Side-chain changes in a nanobody against a Rhodococcus DUF3263 protein

The nanobody covered a largely helical surface on its target, a DUF3263 domain-containing protein from Rhodococcus. That surface took in the start of the first helix, the end of a later helix with the short loop after it, and a positively charged patch on the helix that followed.

The target sequence, which may be a single domain of the protein: MNATELSILEMEKRYYQYASSKEEAIRNELSLSPIRYYQKLASIIDNPEVIAAEPVLTGRLRRIRDRASERRCHRPRSA

The starting nanobody: QVQLQESGGGLVQAGGSLRLSCAASGSDTSGFFFGWYRQAPGKLRELVAAITPRGVAAYADSVKGRFTISRDNAKNTVYLQMNSLKAEDTAVYYCNAQDVLSPPDYDYWGQGTQVTVSS

Backbone model:
Amino acid sequence: MNATELSILEMEKRYYQYASSKEEAIRNELSLSPIRYYQKLASIIDNPEVIAAEPVLTGRLRRIRDRASERRCHRPRSA
Amino acid sequence: QVQLQESGGGLVQAGGSLRLSCAASGSDTSGFFFGWYRQAPGKLRELVAAITPRGVAAYADSVKGRFTISRDNAKNTVYLQMNSLKAEDTAVYYCNAQDVLSPPDYDYWGQGTQVTVSS
């Protein structure tokens, strides 16, 4: 695990009521764009070394990602 | 090109303190993430502390509460204050700088400084 990965995971442990508040924290604390941040987060939660170090957090983040993918693939039943 | 030079290592008794410095040169590193790693004989190198460009710190559980990372961007320098040192903290300590603003990512490494904690 490297410095960027540890810093991103620490930010993911925080609660944010609004997405805009999280995006502001990402810019102000990490000096990353939200796009760059989430690109890195996607790689981090699939990294076996990181999963071993933070299994609860990465498990939660992977479930959130998987639910978003399911919603995009879900088709309503025809009436 | 960025060059990193660690200093401040040495021999200290258990329970003692040391302050490591990492001086960066070659270009401005104010936008970089910094980390302190350590490697003991026969072990893999491990990250112990990280600091963002804005000075937000994160720590490995093994050093949390004992070590403090900080940075002074005006001096292009990062510090590791190590308190309550234990024998298991004996290692070579490496400074690492990461430029991750845009792809590709770049890593820069110092040569390392030895920390030896005696009983």
């Amino acid at each position: 695990m490297n410095a960027t990965e540890l810093s991103i995971l620490e930010m993911e442990k925080r609660y944010y009521q609004y997405a805009s508040s999280k995006e502001e924290a990402i810019r102000n604390e990490l000096s990353l764009s939200p796009i760059r941040y989430y690109q890195k987060l996607a790689s981090i939660i699939d990294n076996p070394e990181v999963i071993a170090a933070e299994p609860v957090l990465t498990g939660r983040l992977r479930r959130i990602r998987d639910r978003a993918s399911e919603r995009r693939c879900h088709r309503p039943r025809s009436a | 090109q960025v060059q990193l030079q660690e200093s401040g290592g040495g021999l200290v008794q258990a329970g003692g303190s040391l302050r490591l410095s990492c001086a960066a040169s070659g270009s401005d590193t104010s936008g970089f993430f910094f980390g302190w790693y350590r490697q003991a004989p026969g072990k893999l190198r491990e990250l112990v502390a990280a600091i963002t460009p804005r000075g937000v710190a994160a720590y490995a559980d093994s050093v949390k509460g004992r070590f403090t990372i900080s940075r002074d961007n005006a001096k292009n320098t990062v510090y590791l204050q190590m308190n309550s040192l234990k024998a298991e903290d004996t290692a070579v300590y490496y400074c690492n700088a990461q430029d991750v603003l845009s792809p590709p990512d770049y890593d820069y490494w110092g040569q390392g400084t030895q920390v030896t904690v005696s009983s």

Residues are numbered sequentially along each chain, so the binder's numbers do not follow an antibody scheme. All the complexes described here were computer models, and the binding outcomes were predictions drawn from them, with nothing measured. Each round made one change to the working design, meaning the best design up to that point, and was judged against it.

Round 1 made the change V100Y in CDR3, and the modelled interface deteriorated sharply. The valine had rested against the target's K40 while its backbone formed a hydrogen bond to the target's R36. With tyrosine there, the binder could no longer be placed reliably. A large aromatic ring may have been hard to fit while keeping that backbone in position.

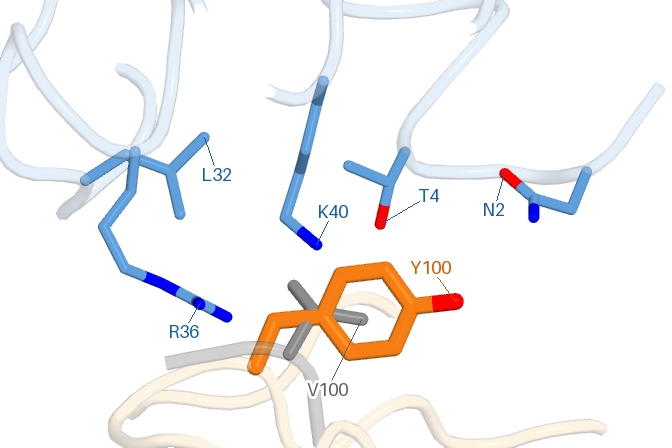
V100Y near target residues N2, T4, L32, R36 and K40, with the old side chain in gray, the new one in orange and the target's residues in blue. These views use one predicted model apiece and draw its polar contacts as dashes; the text follows the consensus of the predictions, so the two can differ.

In round 2, F33T in CDR1 caused a large deterioration. The phenylalanine had bridged two parts of the target, touching A3, T4 and S7 on the first helix as well as L30 and L32 further along. The threonine variant had no dependable binding arrangement, plausibly because a short, partly polar side chain could not span that patch or cover the leucines.

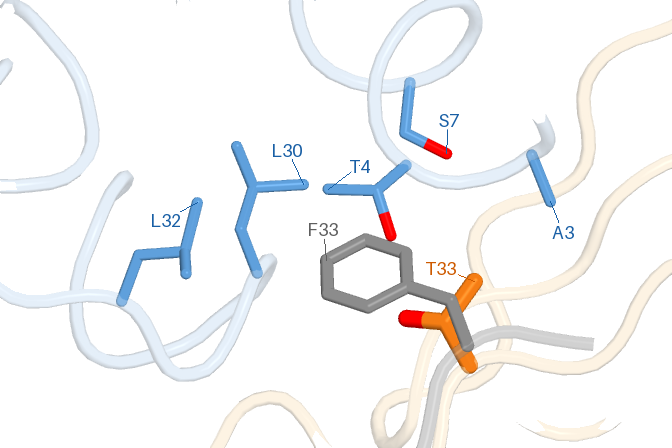
F33T with the target's A3, T4, S7, L30 and L32.

Round 3 tried V100Q, which also left the modelled interface far worse. The valine's contacts with the target's R36 and K40 gave way to a complex too uncertain to interpret. Glutamine and tyrosine are both longer and more polar than valine, so the two results suggested a preference for a compact, branched, nonpolar side chain.

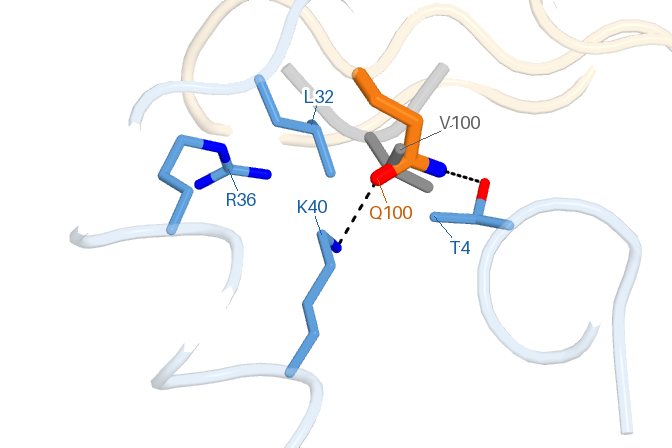
V100Q beside the target's T4, L32, R36 and K40.

With T52Q in CDR2, the change in round 4, the modelled interface deteriorated severely. The threonine had made a hydrogen bond to the backbone of the target's E29 and lain against L30, at the end of a helix. No trustworthy placement emerged for the glutamine variant. Glutamine can form hydrogen bonds too, but its polar group sits further out, probably too far for this close approach.

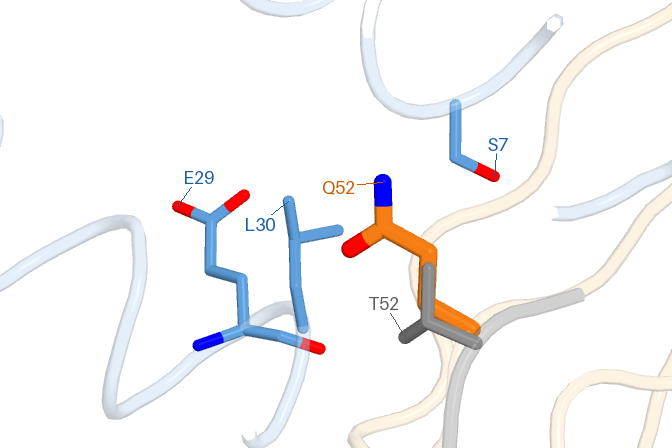
T52Q with target residues S7, E29 and L30.

Round 5 introduced R54K in CDR2, and the modelled interface stayed about the same. Arginine had touched the target's N28 and E29 and hydrogen bonded to the N28 backbone, whereas lysine kept only the contact with E29. The N28 interactions therefore seemed dispensable, at least with another long, positive side chain in place. The working design kept its arginine.

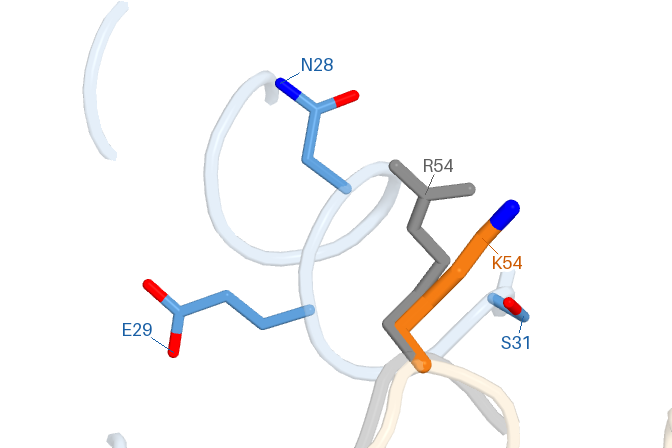
R54K alongside the target's N28, E29 and S31.

The change in round 6 was L101F in CDR3, and the modelled interface deteriorated. Leucine had only grazed the target's S31 and R36, while phenylalanine settled more fully against S31. A small polar loop residue offers an aromatic ring little hydrophobic surface, but the contacts alone did not explain the decline.

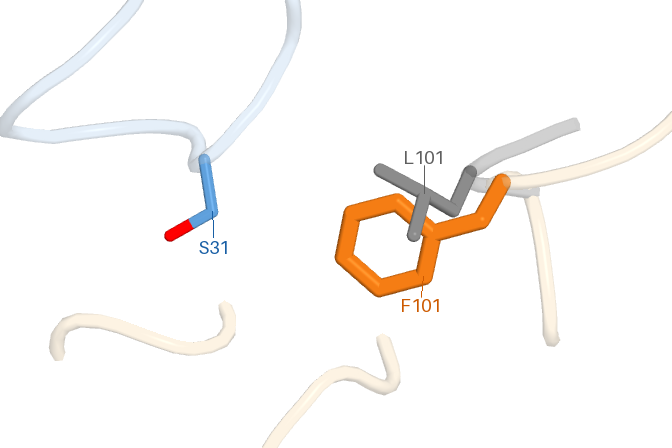
L101F next to the target's S31.

Round 7 tested F33W and produced a steep deterioration. Where phenylalanine had fitted between the target's first helix and its L30 and L32, tryptophan left the binder without a well-defined position. Aromatic character was evidently insufficient, and the larger double ring may have exceeded the available space.

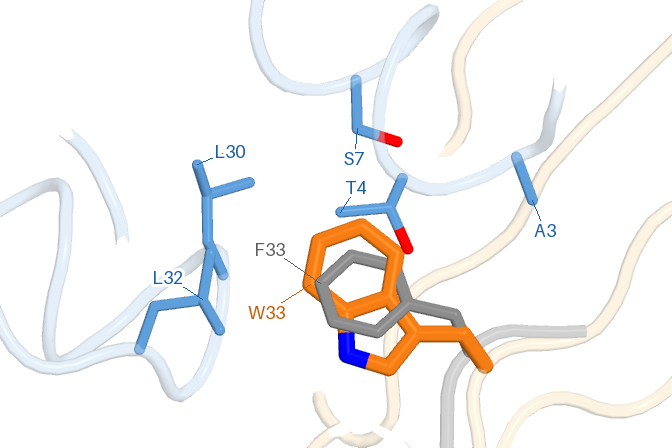
F33W among target residues A3, T4, S7, L30 and L32.

In round 8, the modelled interface deteriorated with P103I in CDR3. Proline had sat against the target's R36, which isoleucine only brushed. Elsewhere, the binder's F33 lost contact with the target's L32 and its R54 stopped packing against N28, although its T52 gained contact with E29. Proline restricts the backbone, so replacing it may have altered the loop and shifted the whole binder.

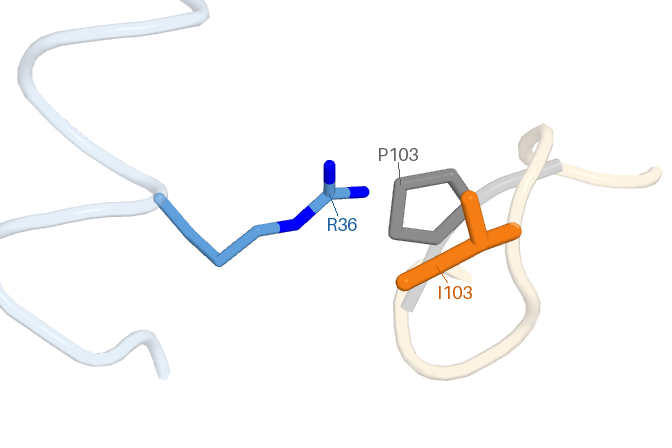
P103I and the target's R36.

Round 9 made P103F at the same position, and the deterioration was large. Phenylalanine found no lasting contact to replace proline's with the target's R36. The binder's F33 also lost the target's S7, its R54 lost the hydrogen bond to N28, and its V100 exchanged K40 for T4, while its T52 picked up E29. These scattered effects suggested a disturbance reaching well beyond CDR3.

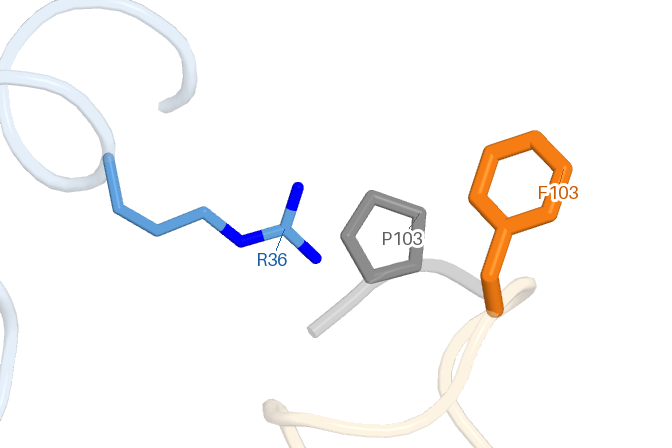
P103F shown with target residue R36.

For round 10 the change was F33M, and the modelled interface deteriorated heavily. The ring's contacts with the target's A3, T4, S7, L30 and L32 were replaced by an unreliable complex. Methionine is hydrophobic but flexible and lacks a flat face. Taken with threonine and tryptophan, it pointed to a need for phenylalanine's particular size and shape.

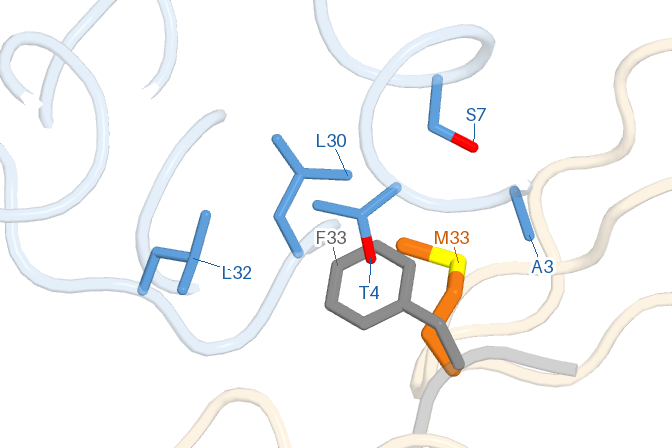
F33M with the target's A3, T4, S7, L30 and L32.

Round 11 tried P103A, and the modelled interface deteriorated. Alanine did not maintain proline's contact with the target's R36, and the binder's V100 again moved from the target's K40 to T4. Since a small replacement also did harm, bulk could not be the whole explanation, and the proline ring itself probably mattered.

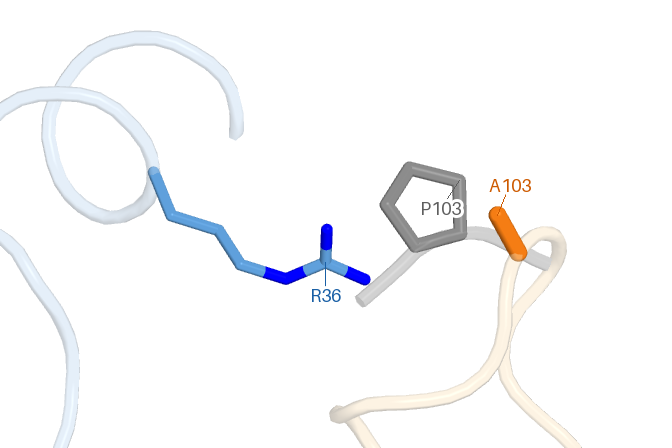
P103A near the target's R36.

Round 12 tried A58N in CDR2, and the modelled interface improved. Both alanine and asparagine lay against L6 and E10 on the target's first helix. The larger, polar amide may have been a better neighbour for the charged glutamate while still covering the leucine, though no new hydrogen bond appeared to support that reading. A58N was carried forward in the working design.

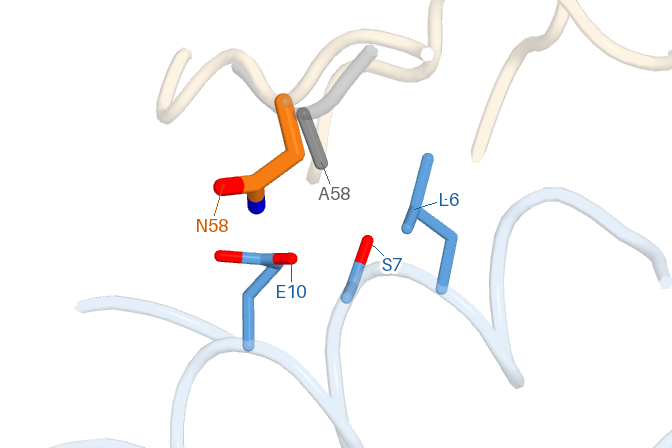
A58N beside target residues L6, S7 and E10.

In round 13, adding R54Y made the modelled interface deteriorate sharply. In this background arginine lay against the target's N28 and E29. Tyrosine kept both and reached S31 as well, and the binder's framework residue L47 gained contact with the target's A3, so lost packing did not account for the result. Given that lysine had been tolerated, positive charge or flexibility near the acidic E29 was a likelier requirement.

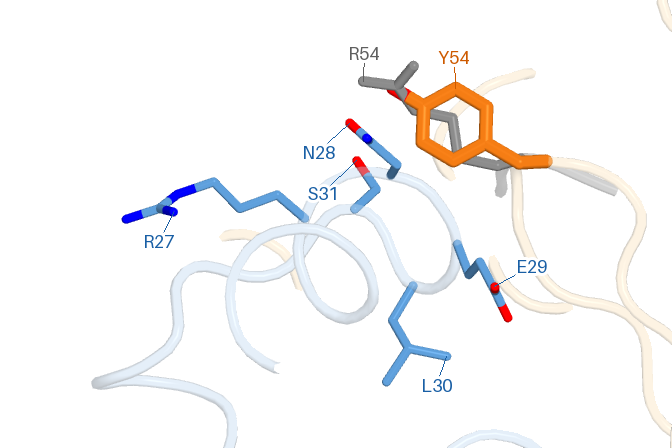
R54Y with the target's R27, N28, E29, L30 and S31.

Round 14 brought A50V in CDR2, and with it a large deterioration. Alanine had touched the target's A3, and valine touched both A3 and L6. The binder's Y37 gained a hydrogen bond to the backbone of the target's A3, but its F33 lost L32. The extra methyl groups may have crowded a snug spot and nudged the first helix into a less favorable position.

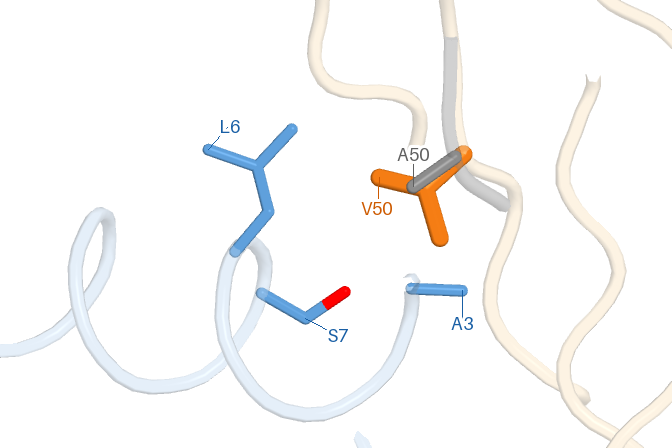
A50V facing the target's A3, L6 and S7.

P103V followed in round 15, and the modelled interface deteriorated. Valine made only glancing contact with the target's R36, where proline had rested against it, and the binder's F33 lost the target's L32. This resembled the isoleucine result and strengthened the inference that proline supplied a loop shape that other nonpolar residues could not.

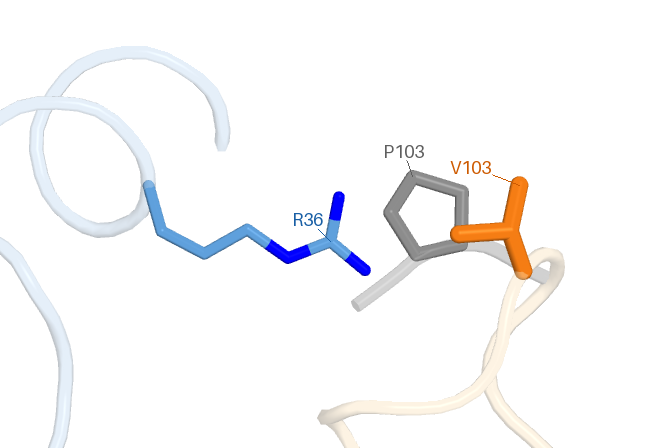
P103V with target residue R36.

Round 16 repeated F33M, now alongside A58N, and the modelled interface again deteriorated severely. Phenylalanine in this working design touched the target's T4, S7, L30 and L32, while the methionine variant could not be positioned with any certainty. The gain at position 58 apparently did not make the ring expendable.

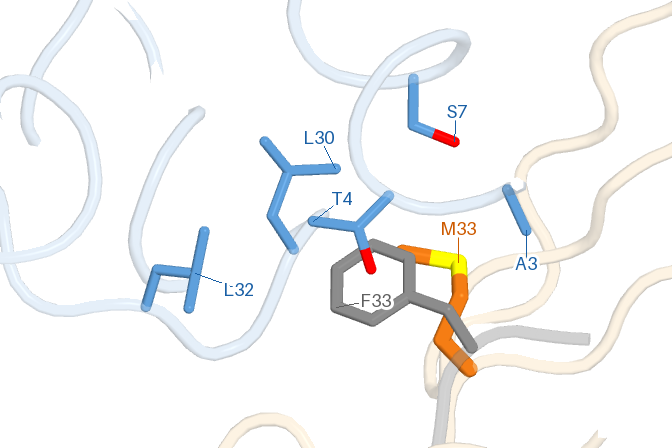
F33M shown among the target's A3, T4, S7, L30 and L32.

In round 17, Q98E in CDR3 improved the modelled interface. Glutamine had touched the target's N2 and hydrogen bonded to both the side chain and backbone of T4. Glutamate kept those interactions and added hydrogen bonds to N2 and the backbone of A3. The start of a helix exposes backbone NH groups and carries a partial positive charge, which probably suited a negative carboxylate that accepts hydrogen bonds on both oxygens. The working design became A58N+Q98E.

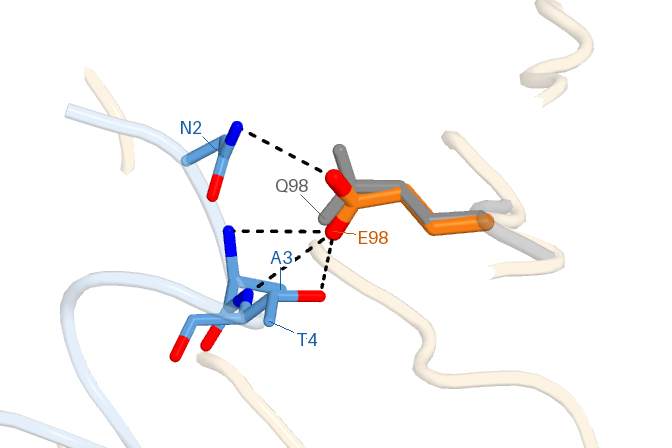
Q98E beside the target's N2, A3 and T4.

Round 18 made Y106R in CDR3, leaving the modelled interface essentially unchanged. Neither tyrosine nor arginine held a consistent contact with the target, which likely explained why such a different side chain mattered so little. The change was not kept.

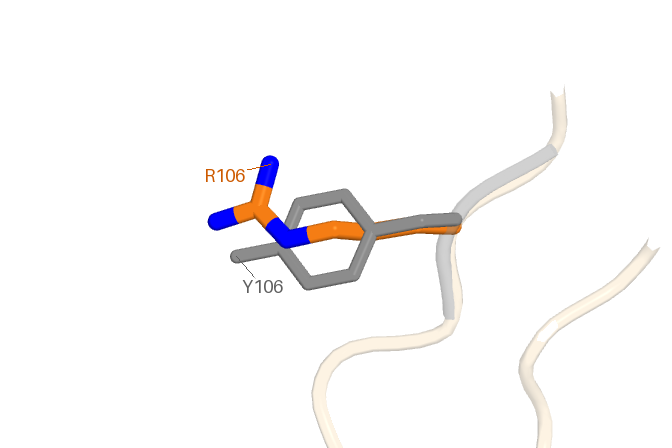
Y106R, with no target residue close enough to be drawn.

With E98S in round 19, the modelled interface deteriorated sharply. Glutamate's hydrogen bonds to the target's N2, A3 and T4 disappeared, and serine only skimmed T4. A new hydrogen bond from the binder's Y37 to the backbone of the target's A3 did not compensate. Serine was presumably too short to reach the helix start as glutamine and glutamate had, and E98 stayed.

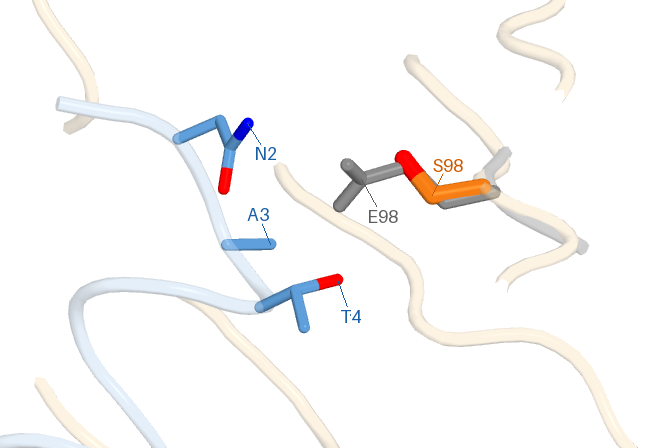
E98S with target residues N2, A3 and T4.

The best design overall was A58N+Q98E. Its modelled interface was greatly improved over the starting nanobody's and was predicted with confidence.

Its sequence: QVQLQESGGGLVQAGGSLRLSCAASGSDTSGFFFGWYRQAPGKLRELVAAITPRGVANYADSVKGRFTISRDNAKNTVYLQMNSLKAEDTAVYYCNAEDVLSPPDYDYWGQGTQVTVSS

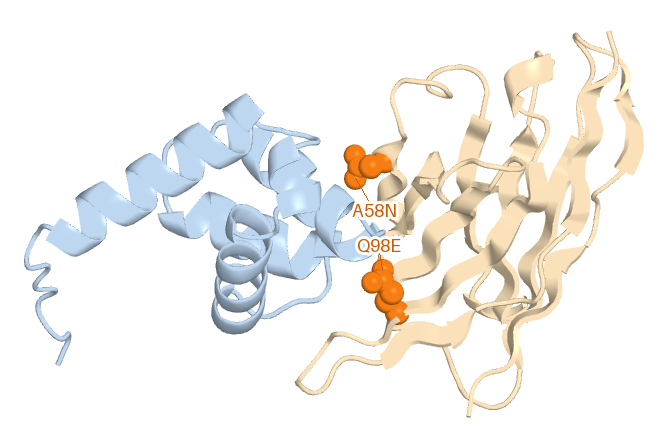
The whole final complex, with the target in pale blue, the binder in pale orange and the side chains changed by A58N+Q98E as orange spheres.

Along the target's first helix, the predictions favored a glutamate at binder position 98, long enough to hydrogen bond with the target's N2, A3 and T4, and an asparagine at 58 against the target's L6 and E10. They preferred alanine to the bulkier valine at 50, facing the target's A3. Phenylalanine at 33 linked that helix to the target's L30 and L32, and the smaller, larger and more flexible substitutes all fared far worse.

Around the target's N28 to L30, the predictions favored a short hydrogen-bonding threonine at binder position 52 and a long, positive arginine or lysine at 54. At the target's R36 and K40, they favored compact valine at 100 and proline at 103. The binder's D105 formed salt bridges to both of those basic residues, although it was never varied.

The changes to avoid, according to these models, were aromatic rings at binder positions 54, 100, 101 and 103, glutamine at 52 or 100, a short side chain at 98, and loss of F33 or P103. Extra contact from a bigger side chain was a poor guide by itself. The predictions favored keeping the close-fitting residues intact and matching polar side chains to the polar groups of the target's first helix.